# Side-chain replacements in a minibinder against an IrrE N-terminal-like domain

The binder covered a mostly helical surface, where exposed nonpolar and aromatic side chains lay among polar and charged ones. The target was an IrrE N-terminal-like domain-containing protein from Actinomycetes, and the binder was a helical miniprotein of 76 residues.

Target sequence: MLTLKNKGGETVGITLNQLYQIAENAELNIIETPLNDDEMGYYDDSTHTILLDNTLNDRQKKCTLAHELVHAKHHDSNHDKRTEARTIRETANWLIDPLEYATIEQLYEGNGTLMALELDITMQVLDDYQHILASRF

Starting binder: SEKMVQQLENLLKSPYQRPVVLLAAAKQGYKTEKAAMAYLEEISKQPDELAEFLDLVREEDAEIFENPDADANLLQ

All structures and outcomes came from a prediction model, and none was confirmed by experiment. Each step made one replacement in the parent sequence, the best binder up to that point, and was compared with it.

## Step 1: R58K

Binder Arg58, in helix 4, formed a salt bridge with target Asp97 and rested against Leu99. Lysine was computed to be strongly unfavorable, and the model could not place the variant reliably. The charge was preserved, so arginine's reach or broad guanidinium group probably mattered.

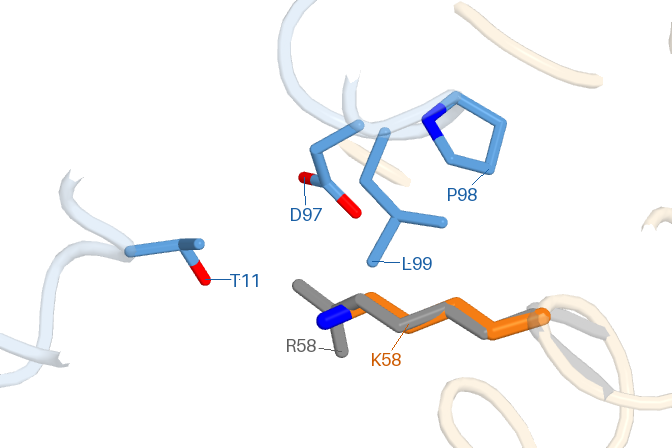
R58K overlaid on the parent's pose near target Asp97, Pro98 and Leu99, with the old side chain gray, the new one orange and target residues blue. Here and below, any dashes link polar atoms that lie close in one sampled model; the text counts only contacts that most of the models share.

## Step 2: Q7M

Binder Gln7, in helix 1, lay against target Leu99. Methionine left predicted binding essentially unchanged and was not kept. It touched target Gly9 as well as Leu99, but the extra nonpolar contact apparently added little.

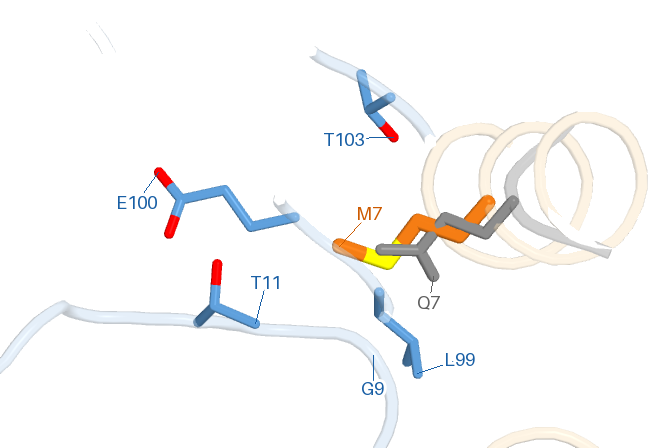
Q7M beside target Gly9, Leu99 and Thr103.

## Step 3: P19Y

Binder Pro19, in helix 2, packed against target Phe137. With tyrosine, the binder was far less likely to bind, by the model, and no dependable pose emerged. Proline's compact ring may have fitted a space too small for tyrosine, or helped shape the helix.

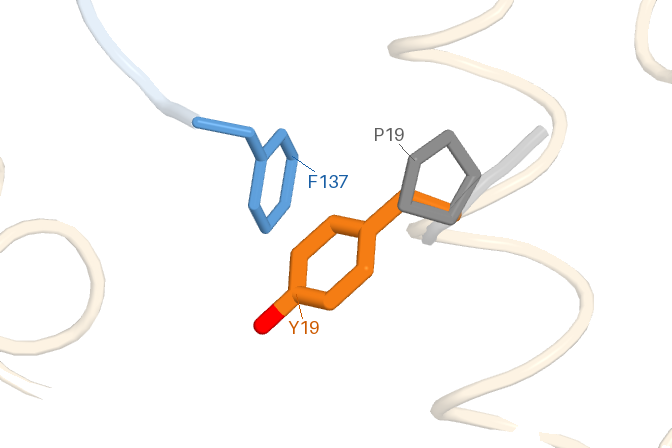
P19Y superimposed on the parent's pose beside target Phe137.

## Step 4: A72Y

Binder Ala72, in the loop after helix 4, had no lasting contact with the target. Tyrosine was computed to be favorable and entered the parent sequence. It packed against target Phe137, which binder Ile64 now also reached. The larger ring probably covered nonpolar surface beyond alanine's reach.

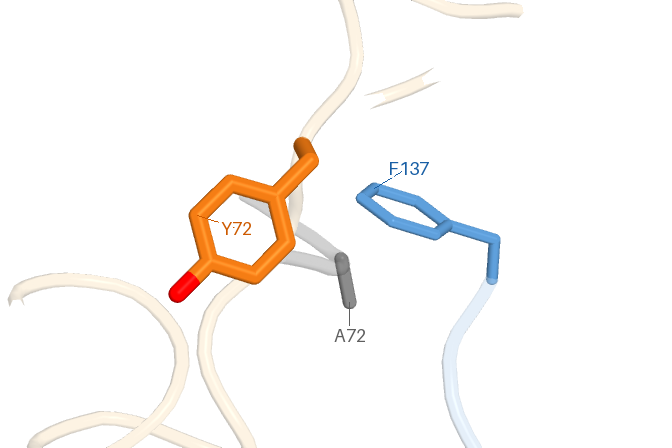
A72Y next to target Phe137.

## Step 5: Q17E

Binder Gln17, in helix 2, only grazed target Pro98, Tyr101 and Tyr129. Glutamate was computed to be very unfavorable, leaving the binder's placement uncertain. Such light contacts did not explain so large an effect, though burying a charge among these rings could have been costly.

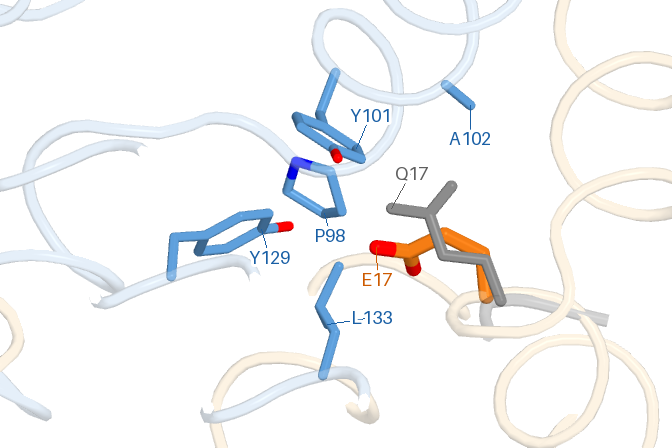
Q17E overlaid on the parent's pose near target Pro98, Tyr101 and Tyr129.

## Step 6: L11W

Binder Leu11, in helix 1, sat against target Leu99 and Ala102. By the model, tryptophan made binding much less likely. No trustworthy complex was obtained, perhaps because the indole was too bulky for this patch.

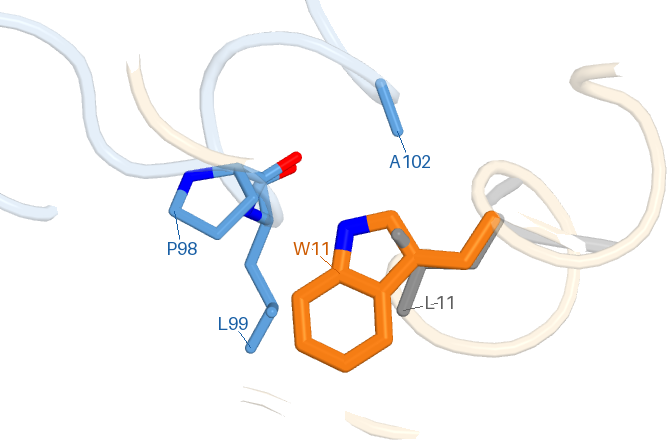
L11W superimposed on the parent's pose near target Pro98, Leu99 and Ala102.

## Step 7: L22F

Binder Leu22, in helix 2, made no consistent target contact. Phenylalanine was computed to be unfavorable. It also stayed off the target, although binder Leu23 gained contact with target Phe137. The contacts did not explain the decline, which may have arisen from packing within the binder.

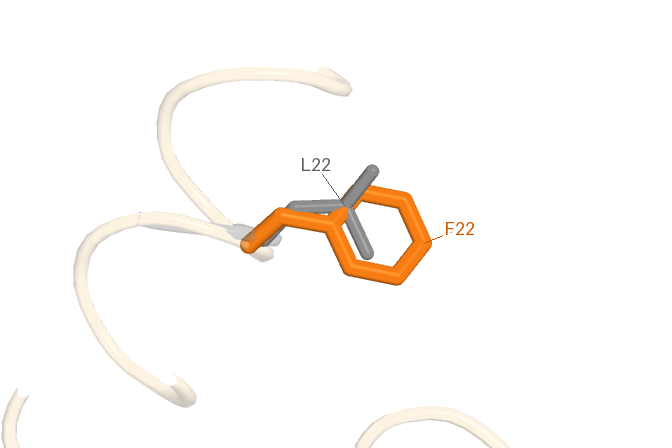
L22F, with no target residue near enough to draw.

## Step 8: R58W

The salt bridge from binder Arg58 to target Asp97, and its contact with Leu99, were still in place. The tryptophan variant was far less likely to bind, by the model, and lacked a reliable pose. An indole offered nonpolar surface but could not pair with the carboxylate as arginine did.

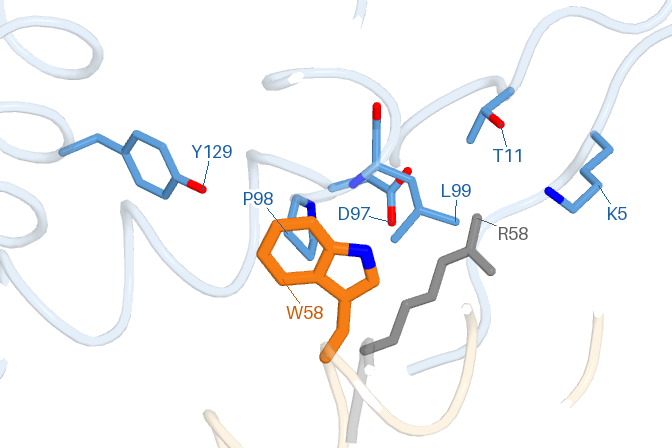
R58W overlaid on the parent's pose near target Asp97, Pro98 and Leu99.

## Step 9: K3R

Binder Lys3, in helix 1, now only brushed target Glu10 and Thr11. Arginine was computed to be neutral, and lysine stayed. The new side chain held no stable contact, suggesting that this edge of the interface contributed little.

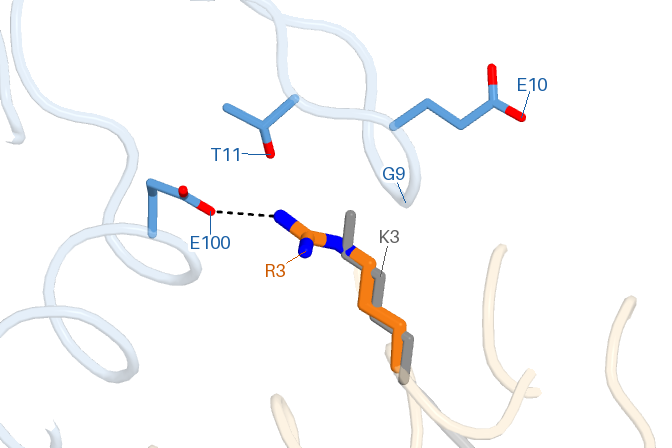
K3R near target Glu10 and Thr11.

## Step 10: R58L

Binder Arg58 combined an ion pair to target Asp97 with packing against Leu99. Leucine was computed to be highly unfavorable, with no well-defined complex. A nonpolar partner for Leu99 apparently could not substitute for arginine's hold on Asp97.

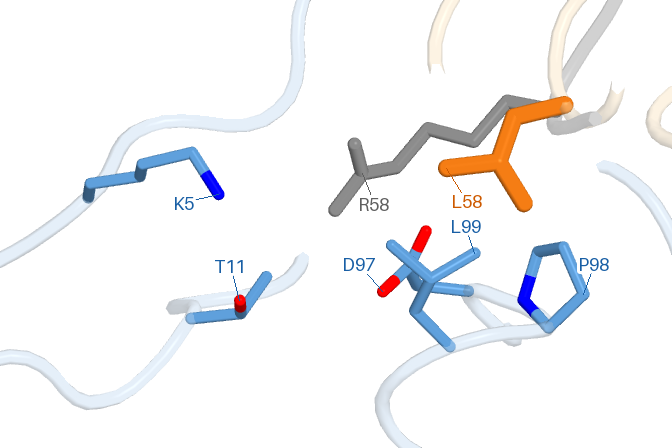
R58L superimposed on the parent's pose near target Asp97, Pro98 and Leu99.

## Step 11: F65I

Binder Phe65, in helix 4, touched target Arg89, Asn93, Tyr129, Ile132 and Arg136, and its backbone hydrogen-bonded to Arg89. Isoleucine made the binder more likely to bind, by the model, and was carried forward.

It retained these contacts except the one with Arg136. Binder Tyr16 gained target Tyr101 and Gln130, and binder Leu23 gained Phe137, while binder Asp61 lost its salt bridge and backbone hydrogen bond to Arg136. The smaller side chain may have let the binder settle better across the surface.

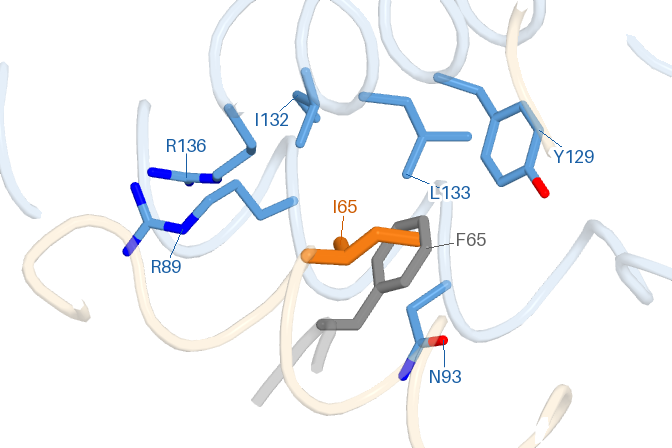
F65I among target Arg89, Asn93, Tyr129, Ile132, Leu133 and Arg136.

## Step 12: L11N

Binder Leu11 still covered target Leu99 and Ala102. Asparagine was computed to be sharply unfavorable, and the pose became unreliable. Taken with tryptophan, this suggested that the site needed both nonpolar character and moderate size.

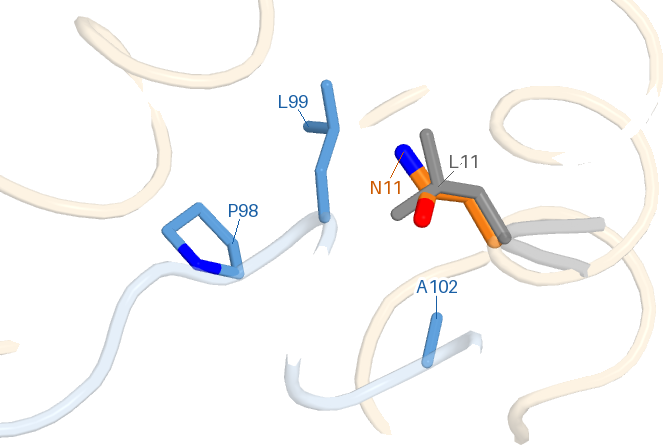
L11N overlaid on the parent's pose near target Pro98, Leu99 and Ala102.

## Step 13: D61Q

Binder Asp61, in helix 4, touched target Pro98 and hydrogen-bonded to Tyr129. The replacement was computed to be favorable, and glutamine joined the parent sequence.

Gln61 kept both interactions, packed against Tyr129, and added hydrogen bonds to target Asn93 and the backbone of Ile96. Binder Leu11 and Val57 also reached Pro98. Nearby, the backbone of binder Ile65 gained a hydrogen bond to target Arg136 as that of Pro68 lost one, and binder Glu66 stopped packing on Asn93. A longer, neutral amide, able to donate as well as accept hydrogen bonds, probably suited this site better than a carboxylate.

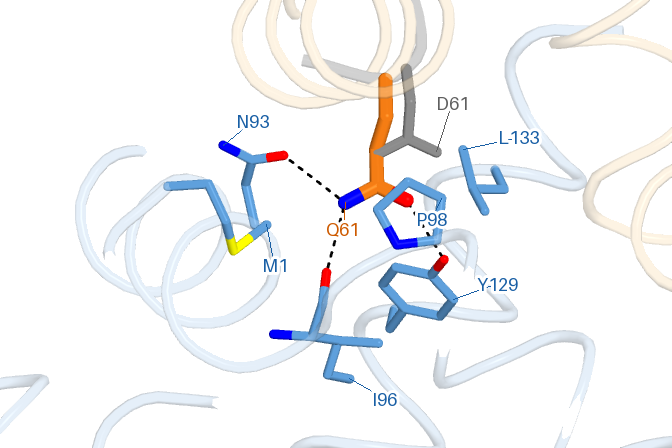
D61Q among target Asn93, Ile96, Pro98 and Tyr129.

## Step 14: Q7Y

Binder Gln7 remained against target Leu99. The tyrosine variant was about as likely to bind, by the model, and was set aside. Like methionine, it touched target Gly9 and Leu99. Binder Asp55 also met target Lys7, and binder Arg58 hydrogen-bonded to the backbone of target Asn6. These peripheral contacts seemed to count for little.

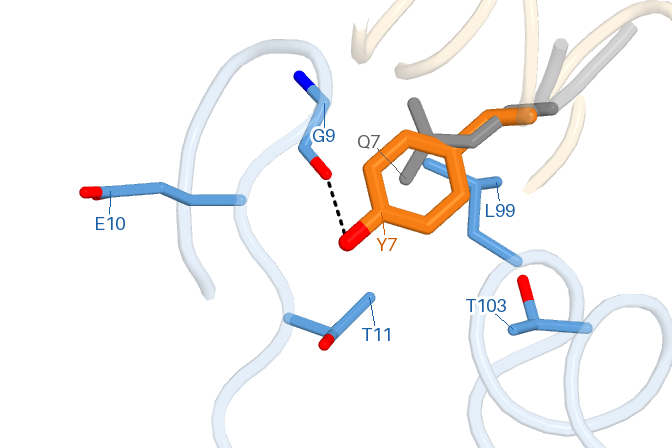
Q7Y beside target Gly9, Leu99 and Thr103.

## Step 15: N67T

Binder Asn67, in the loop after helix 4, hydrogen-bonded to target Arg136 through its backbone. Threonine made no appreciable computed difference and was not adopted. The bond persisted, as expected of a main-chain interaction, though binder Pro68 lost contact with target Arg89.

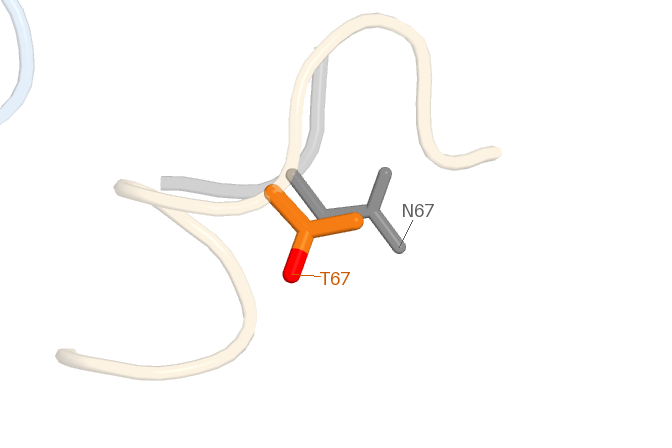
N67T, with no target residue within drawing range.

## Step 16: Q17Y

Binder Gln17 by now rested on target Pro98 and hydrogen-bonded to Tyr129. Tyrosine was computed to be strongly unfavorable. It kept both interactions and added packing against target Tyr101, Tyr129 and Leu133. However, binder Leu11 and Val57 lost Pro98, and Gln61 lost its bond to the Ile96 backbone. The ring may have wedged its neighbors away. With the glutamate result, this pointed to a slim, neutral side chain.

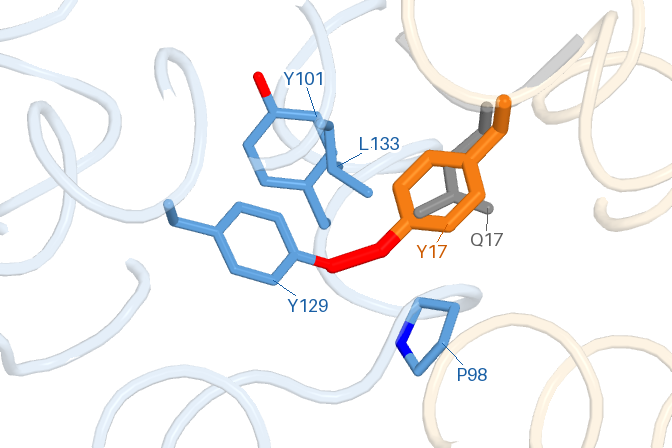
Q17Y among target Pro98, Tyr101, Tyr129 and Leu133.

## Step 17: R58E

Binder Arg58 paired with target Asp97 and lay across Pro98 and Leu99. Glutamate left the binder much less likely to bind, by the model, and without a credible pose. Repulsion from Asp97 was plausible, but lysine, tryptophan and leucine had also fared very poorly, so losing arginine itself was probably the main cost.

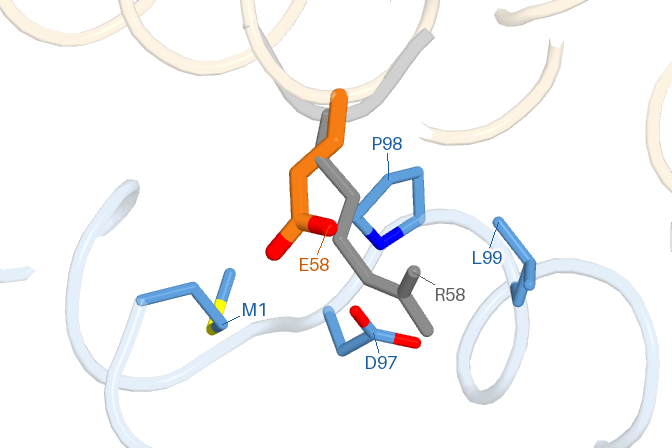
R58E superimposed on the parent's pose near target Asp97, Pro98 and Leu99.

## Step 18: I65M

Binder Ile65 contacted target Arg89, Asn93, Tyr129, Ile132 and Leu133, with a backbone hydrogen bond to Arg136. Methionine was computed to be roughly equivalent, so isoleucine remained. The packing partners were unchanged, the backbone bond moved to Arg89, and binder Glu66 no longer crowded the like charge of target Glu90. The site appeared to accept either aliphatic shape.

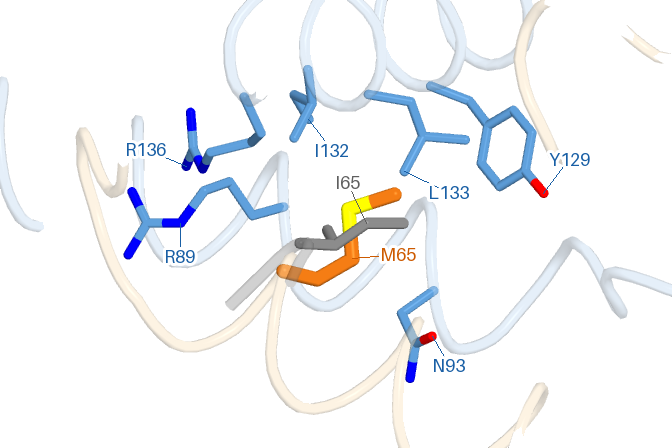
I65M among target Arg89, Asn93, Tyr129, Ile132, Leu133 and Arg136.

## The resulting binder

The best design carried D61Q/F65I/A72Y. By the model, it was far more likely to bind than the starting binder, and its interface was predicted with confidence.

Final binder: SEKMVQQLENLLKSPYQRPVVLLAAAKQGYKTEKAAMAYLEEISKQPDELAEFLDLVREEQAEIIENPDADYNLLQ

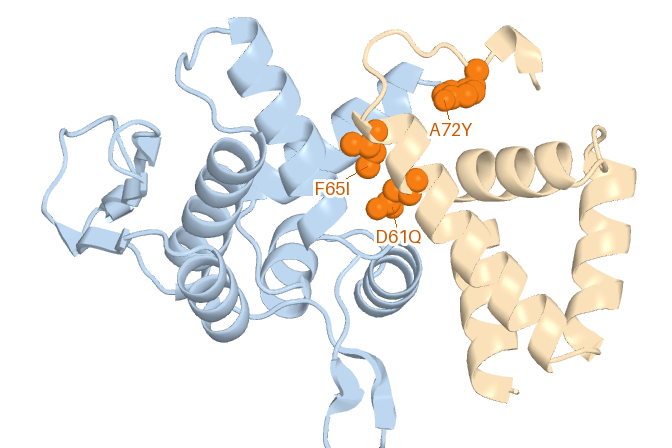
The final complex, with the target pale blue, the binder pale orange and the D61Q/F65I/A72Y side chains as orange spheres.

## What this target wants from a binder

The predictions favored a close fit around target Asp97, Pro98 and Leu99. That meant arginine specifically at binder position 58, a medium nonpolar residue such as leucine at 11, and glutamine at 17 and 61, both within hydrogen-bonding reach of target Tyr129.

Farther along, they favored isoleucine or methionine over phenylalanine at binder position 65, against target Tyr129, Ile132 and Leu133. Target Phe137 was best served by keeping binder Pro19 and adding tyrosine at 72. Binder positions 3, 7 and 67 tolerated the replacements tried, without predicted gain.

The model argued against replacing binder Arg58, adding aromatic bulk at 11, 17, 19 or 22, and placing asparagine at 11 or a negative charge at 17. Extra contacts alone did not guarantee better predicted binding, especially when they came at the expense of those around target Pro98.